# Fitting a nanobody to DarP, step by step

Our starting design was a 122-residue nanobody that sat against a mostly helical face of DarP, the dual-action ribosomal maturation protein from Pseudomonadota. It touched the target with all three CDR loops and part of its framework. Plausible as they may seem, the structures and binding effects here were all predicted, and none was measured.

Here is the target: MEEDLEDLPISKSQIKRDLHDLKILGKSLINLPEKKFMHIPISDKLREAIVSARTMKHGALARQLKFIGSLMQDEDDIAIRSALEKADQPLKEEVEKFHQLEQWRDNLLQGDQELLNELVEKFENLERQHVNQLIRNAKKEYKLSKSPKSSRLLFKYLTEMQDT

And here is the starting nanobody: QVQLVESGGGLVQAGGSLRLSCAASGSILRRLDMGWYRQAPGKQRELVAVILSGGLIFYADSVEGRSTISSDNAKNTVYLQLSSLKPEDTAVYYCNAYRVRPSNLLVAYDYWGQGTQVTVSS

Predicted structure:
């Protein structure tokens, strides 16, 4: 059963995106430190499923994430998001990392090839062609009035590289 | 949680101008990628302009040269100035905020306002 969101127009594509967002939200609870997790207003059933997921890997984790996503539909996602906002007290190092990632994204989108060269040298798994494709796609998406999917994927890609 | 309230829509003659406003609460603008979208009847929602959290701006080709997106951090408000309006600009205009959490970079939030109607008469 789906609930209408008063702040957003309701469409079939919007409904699908909401389910995807719930799955992402549920996954974030798995990675949340226990001290913060204990204060998140969720059902006992969801809490148990999330705790179980923390010891799973590969295919078992993938199946558990789907189960968690289904359970999320019965939760108050607004209350969960509000509690996460309150619990989000990033360390200075995390804030600096986030700021650096934003600067890298913006500079790459502006065509800073010197930065790209530095990043390719710094990160063994960073692929120049993939970054350039994301930049080209992001600019195309903006020009053609598309959702900024590739700009968001670029940020995620840089995040994944920095975590290795 | 982020809440967005749009204003400034209305009826305007072709060639005219409007300034749309989007007041944000629940997060500061520097933590948000902000955007304006529009949806005409029977059409898909389309991007108009974005201002990324670091200040970088992009415009769709359909409005480039006729629009300006800007922000006022003190008022926590993003603006879209539309000029040289055409009947094809008639749509509901929505404010969007996108945020990635610094402490858990796997979590992203996508917030939408209720929309404001812009009608351009010939």
């Amino acid at each position: 059963m789906e609930e209408d969101l008063e702040d957003l127009p309701i469409s079939k594509s919007q409904i699908k995106r909401d389910l995807h967002d719930l799955k992402i939200l549920g996954k974030s609870l798995i990675n949340l430190p226990e001290k913060k997790f204990m204060h998140i207003p969720i059902s006992d059933k969801l809490r148990e499923a999330i705790v179980s997921a923390r010891t799973m890997k590969h295919g078992a984790l993938a199946r558990q994430l789907k189960f968690i996503g289904s359970l999320m539909q019965d939760e108050d996602d607004i209350a969960i998001r509000s509690a996460l906002e309150k619990a989000d007290q990033p360390l200075k190092e995390e804030v600096e990392k986030f700021h650096q990632l934003e600067q890298w994204r913006d500079n790459l989108l502006q065509g800073d090839q010197e930065l790209l060269n530095e990043l390719v040298e710094k990160f063994e798994n960073l692929e120049r062609q993939h970054v350039n494709q994301l930049i080209r796609n992001a600019k195309k998406e903006y020009k053609l009035s598309k959702s900024p999917k590739s700009s968001r994927l670029l940020f995620k890609y840089l995040t994944e590289m920095q975590d290795t | 949680q982020v809440q967005l309230v749009e204003s400034g829509g209305g009826l305007v003659q072709a060639g005219g101008s409007l300034r749309l406003s989007c007041a944000a609460s629940g997060s500061i603008l520097r933590r948000l990628d902000m955007g304006w979208y529009r949806q005409a009847p029977g059409k898909q929602r389309e991007l108009v302009a974005v201002i990324l959290s670091g200040g970088l701006i992009f415009y769709a080709d359909s409005v480039e040269g006729r629009s300006t997106i800007s922000s006022d951090n003190a008022k926590n408000t993003v603006y879209l100035q539309l000029s040289s309006l055409k009947p094809e600009d008639t749509a509901v205009y929505y404010c969007n905020a996108y945020r990635v959490r610094p402490s858990n970079l796997l979590v992203a939030y996508d917030y939408w306002g209720q929309g404001t109607q812009v009608t351009v008469s010939s």

We number each chain sequentially, without an antibody scheme. In the binder's CDR2, V50, L56 and F58 covered a patch around the target's L109 and Y142, while S53 hydrogen-bonded to target E102. DarP's R105 met both L52 and, through a salt bridge, D33 of CDR1. Framework residues L47 and D61 made backbone hydrogen bonds to target S145 and K143, respectively, and CDR3 rested on target F98, R152 and F155.

At each step we compare a variant with the best design up to then, the current lead.

## Step 1: R99N

With R99N in CDR3, predicted affinity rose, and this variant became the current lead. Neither side chain had a lasting contact with DarP. The pose shifted, however, and binder R30 and R101 replaced P102 against target F98. The effect was presumably indirect, perhaps through the shape of the loop.

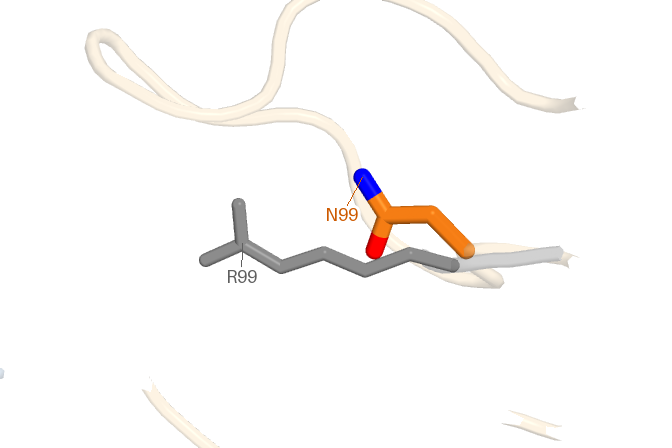
R99N, with the old binder laid onto the new pose, the old side chain gray and the new one orange; target residues, blue in close-ups, are too distant to appear. The close-ups each come from a single predicted structure, whose polar contacts are dashed; some don't hold up in repeat predictions, and the text doesn't count them.

## Step 2: L29Q/F58Y/Y59R/Y98V

The combination L29Q/F58Y/Y59R/Y98V sent predicted affinity sharply down. In CDR1, residue 29 left target E85. In CDR2, residue 58 kept target Y142 but lost L109, and residue 59 lost its faint contacts. CDR3's V98 still reached target R152. As the pose moved, CDR2 gained backbone bonds to target D106, but the framework gave up contacts with S145 and K143. That loss may have mattered, though we cannot blame any one mutation.

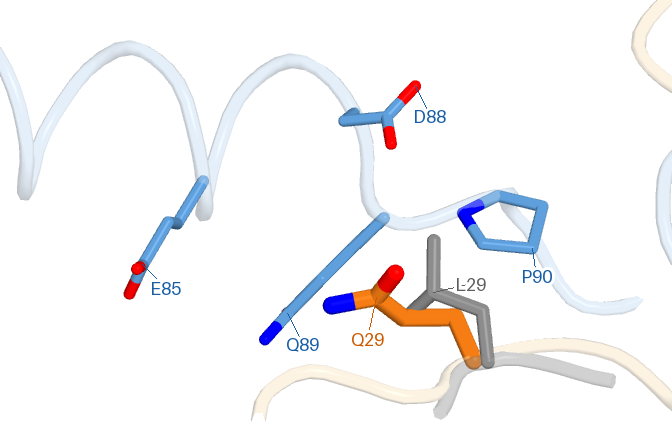
L29Q near target E85, D88, Q89 and P90, with the old binder laid onto the new pose.

## Step 3: R30S/L52Y/F58V/L105P

Predicted affinity fell steeply with R30S/L52Y/F58V/L105P, which spanned all three CDRs. In the current lead, R30 had rested on target F98, L52 on R105, F58 on L109 and Y142, and L105 on L84, E85 and D88. The variant could not be placed reliably, so we had no new contacts to compare.

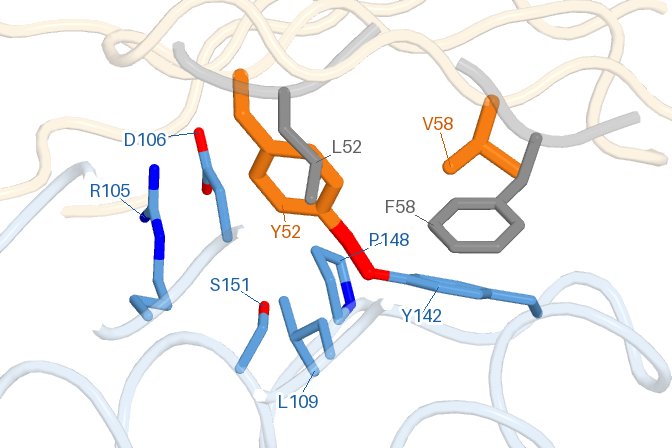
L52Y and F58V among target R105, D106, L109, Y142, P148 and S151.

## Step 4: R101F

R101F, in CDR3, left predicted affinity about level and was not kept. Arginine and phenylalanine both lay against target F98, so pairing two aromatic rings apparently offered no advantage there.

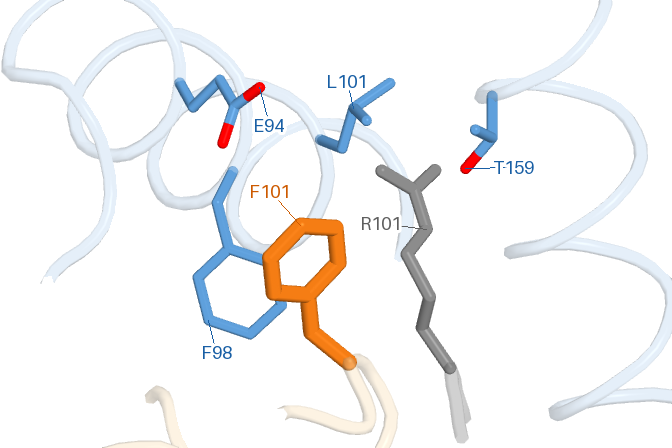
R101F with target E94, F98, L101 and T159.

## Step 5: L105M

After L105M, also in CDR3, predicted affinity was essentially unchanged, and leucine stayed. It had leaned on target L84, E85 and D88, whereas methionine only grazed D88. That patch probably contributed little.

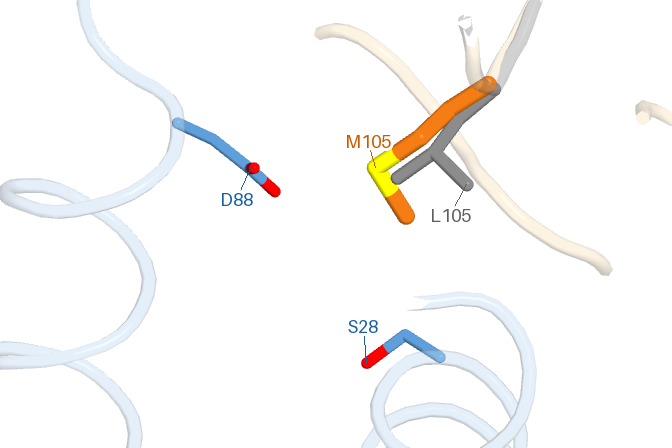
L105M near target S28 and D88, with the old binder laid onto the new pose.

## Step 6: F58M

Predicted affinity held steady with F58M in CDR2, and the current lead stood. Methionine lost the ring's contact with target L109 but still met Y142, suggesting that this position did not need to be aromatic.

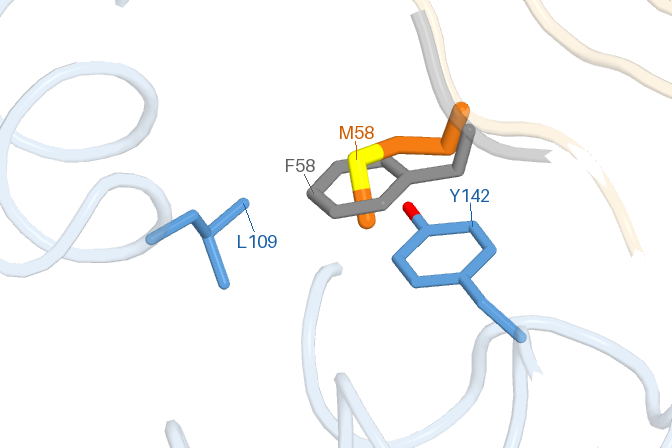
F58M beside target L109 and Y142.

## Step 7: S27N/S53R/Y59F/D110Q

S27N/S53R/Y59F/D110Q brought a large fall in predicted affinity, and no dependable pose emerged. Binder S27 and Y59 had only brushed DarP, but S53 had hydrogen-bonded to target E102, and D110 in CDR3 had formed a salt bridge with target R152. Removing that charge, or putting a long, positive arginine near target R105, could have hurt, but neither was tested alone.

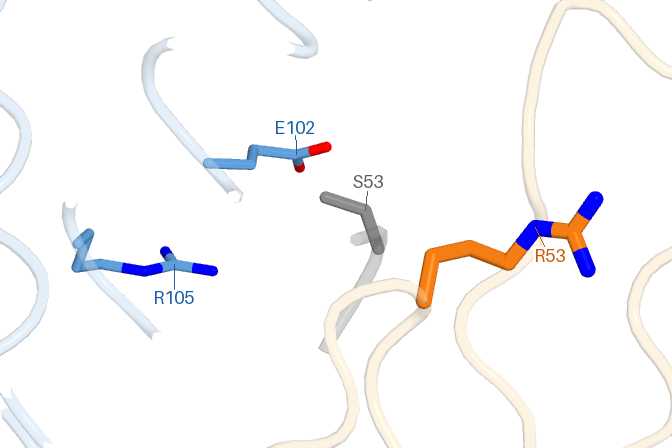
S53R beside target E102 and R105.

## Step 8: R101S

R101S raised predicted affinity and was carried forward alongside R99N. The arginine had lain on target F98, while the serine hydrogen-bonded to target D88. In the shifted pose, binder L105 moved onto F98, P102 met target P90, and Y109 met target E85. Since phenylalanine at 101 had made no difference, a small polar residue may have let CDR3 settle in a way that neither large one allowed.

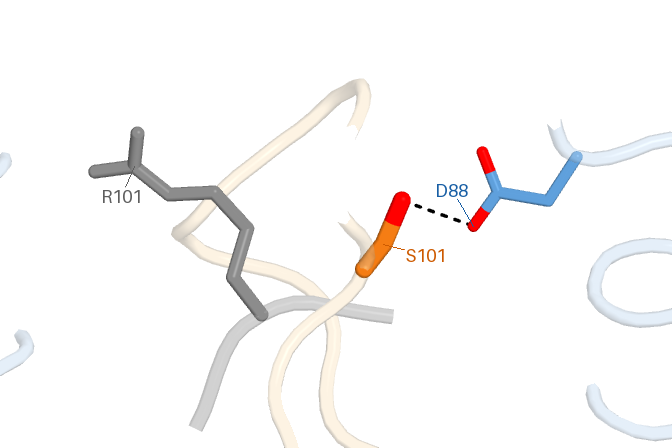
R101S and target D88, with the old binder laid onto the new pose.

## Step 9: R31N/L32S/G54S/L56F

With R31N/L32S/G54S/L56F, predicted affinity dropped far below that of the current lead. In CDR1, N31 reached target F98 as R30 left it, and residue 32 remained out of contact. In CDR2, S54 hydrogen-bonded to target D106, which glycine had only skimmed. F56 kept target Q110 but lost leucine's contacts with D106 and L109. Poorer coverage of that helix was one possible cause.

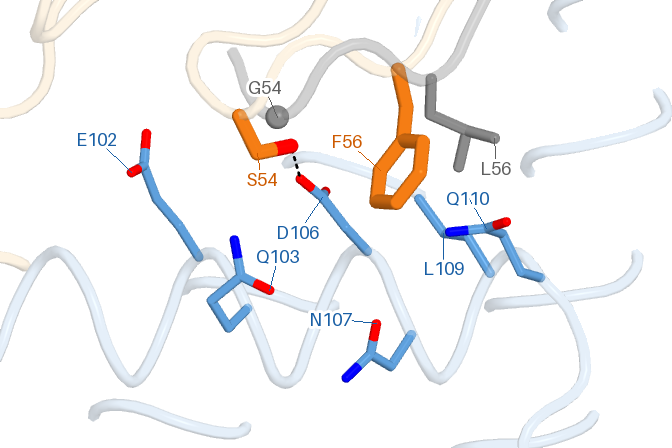
L56F and G54S along target E102, Q103, D106, N107, L109 and Q110.

## Step 10: D33Y

The CDR1 mutation D33Y lowered predicted affinity greatly. The aspartate, despite its salt bridge in the starting design, had no stable target contact in the current lead. Tyrosine lay against target P148 and R152 and hydrogen-bonded to the latter, and further contacts appeared elsewhere. Those gains did not explain the result.

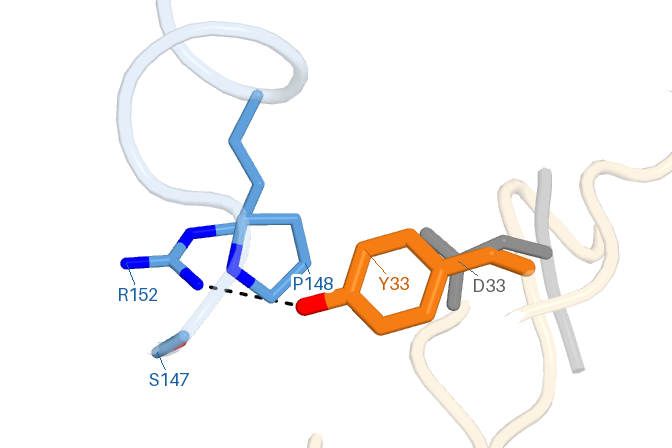
D33Y with target S147, P148 and R152.

## Step 11: D33N

Predicted affinity fell heavily with D33N, and the variant had no trustworthy pose. Asparagine is about the size of aspartate but is neutral. Taking this together with the tyrosine result, we can infer that the negative charge mattered, perhaps by attracting target R105 and R152 even without a persistent salt bridge.

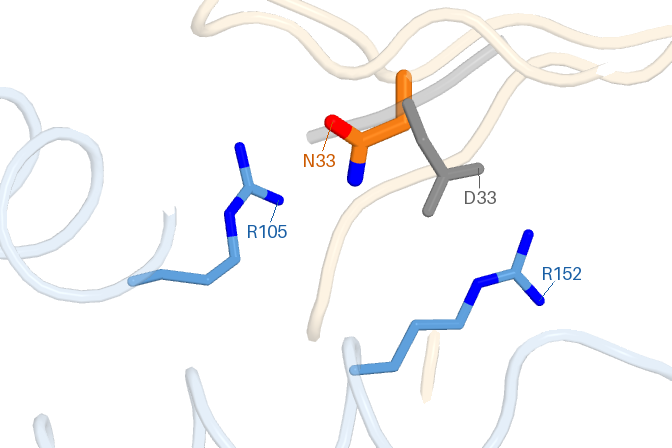
D33N near target R105 and R152, with the variant laid onto the earlier design's pose.

## Step 12: R30S/L56F/F58T/A108G

Predicted affinity rose with R30S/L56F/F58T/A108G, and all four mutations joined the current lead. F56 kept leucine's contacts with target D106, L109 and Q110 and also reached Y142, which T58 still touched. The backbones of G54, G55 and F56 all gained hydrogen bonds to D106. Meanwhile, residue 30 loosened its contact with target F98, and residue 108 lost a glancing one with target R81.

Recall that L56F was also part of the fall in step 9. Keeping glycine at 54 or shrinking residue 58 may have made room for the ring this time, although no variant separated these effects.

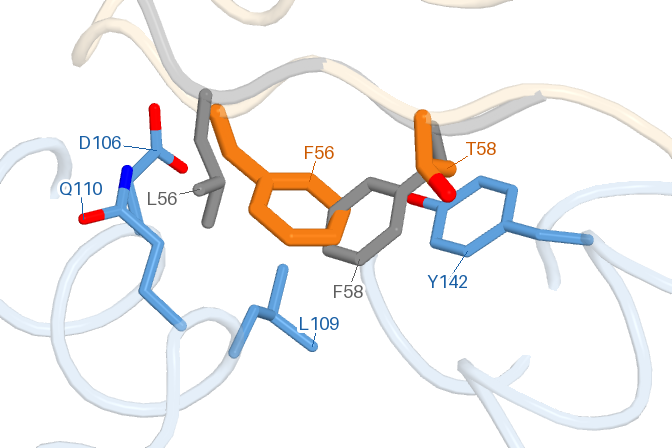
L56F and F58T with target D106, L109, Q110 and Y142, the old binder laid onto the new pose.

## Step 13: L52F/F56L/P102I/L105P

L52F/F56L/P102I/L105P lowered predicted affinity. In CDR3, I102 gained target E94, V95 and F98, and P105 traded target K97 for F155. In CDR2, F52 left target D106 and reached P148 and S151, while L56 lost Y142 and the backbone bond to D106. Binder V50 also came off Y142, and S53 lost a hydrogen bond to target R105. The disruption of CDR2 may have outweighed the new packing.

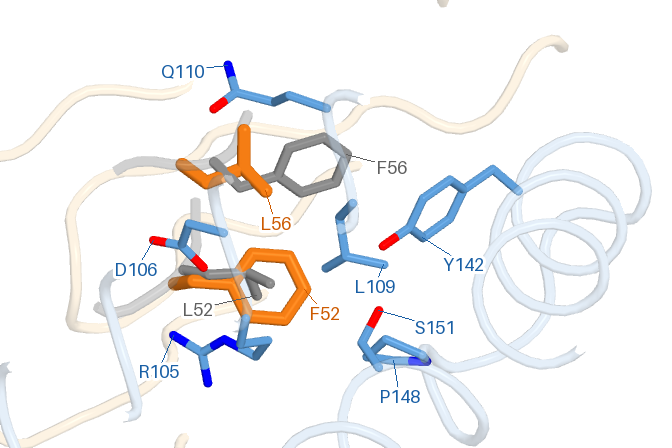
F56L and L52F among target R105, D106, L109, Q110, Y142, P148 and S151.

## Step 14: L52Y

With L52Y alone, predicted affinity fell. Tyrosine kept leucine's contacts with target R105 and D106 and added hydrogen bonds to Y142 and S151. But binder V50 lost Y142, and D61 lost its backbone bond to target K143. As in step 13, a ring at this CDR2 position seemed to displace neighbouring contacts.

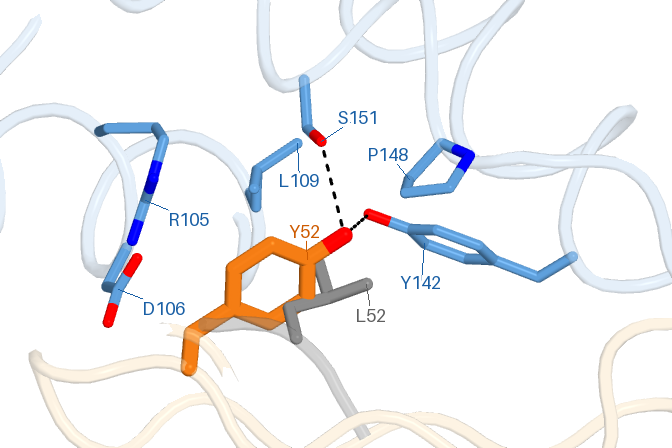
L52Y among target R105, D106, L109, Y142, P148 and S151.

## Step 15: R31F

R31F, in CDR1, produced a steep fall in predicted affinity. Arginine had rested on target F98, whereas phenylalanine merely brushed E102, and binder L29 and L32 moved onto F98. The salt bridge from D33 to target R105 disappeared, as did the backbone bonds from F56 to target D106 and from D61 to target K143. A rearranged CDR1 may have unsettled the wider interface.

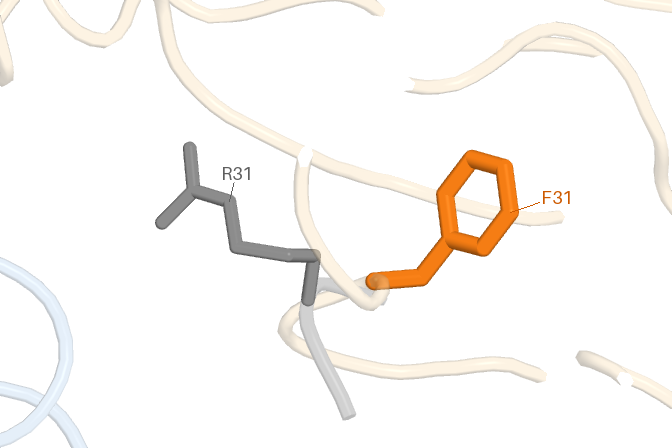
R31F, with the old binder laid onto the new pose and no target residue near enough to draw.

## What DarP wants from a binder

The best design came from step 12 and carried R30S/L56F/F58T/R99N/R101S/A108G. Its predicted affinity was far above that of the start, and its interface was modelled with confidence.

Here is its sequence: QVQLVESGGGLVQAGGSLRLSCAASGSILSRLDMGWYRQAPGKQRELVAVILSGGFITYADSVEGRSTISSDNAKNTVYLQLSSLKPEDTAVYYCNAYNVSPSNLLVGYDYWGQGTQVTVSS

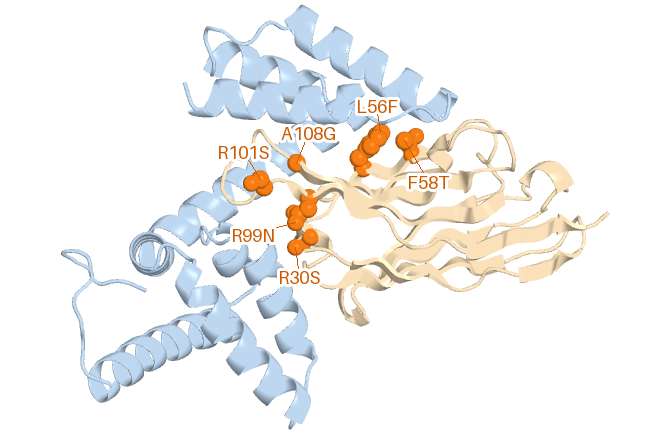
The whole final complex, with DarP pale blue, the nanobody pale orange and side chains that differ from the start as orange spheres.

So what should we take away? The predictions favored a CDR2 fitted closely around target D106, L109 and Y142. It had aliphatic V50 and L52, a small hydrogen-bonding S53, glycines at 54 and 55, and aromatic F56 beside a smaller T58. Framework L47 and D61 extended the interface through backbone bonds to target S145 and K143.

They also favored acidic residues facing the target's arginines, D33 at R105 and D110 at R152, with the clearer evidence for D33. Binder R31, V100 and L105 covered target F98, while Y98 and L106 packed along the target helix running from R152 to E160. At binder positions 99 and 101, smaller neutral polar residues each gave higher predicted affinity than arginine.

The predictions argued against removing the charge at 33 or placing aromatic rings at 31 or 52. New contacts alone were a poor guide, because several variants gained them while losing framework bonds, and their predicted affinity fell.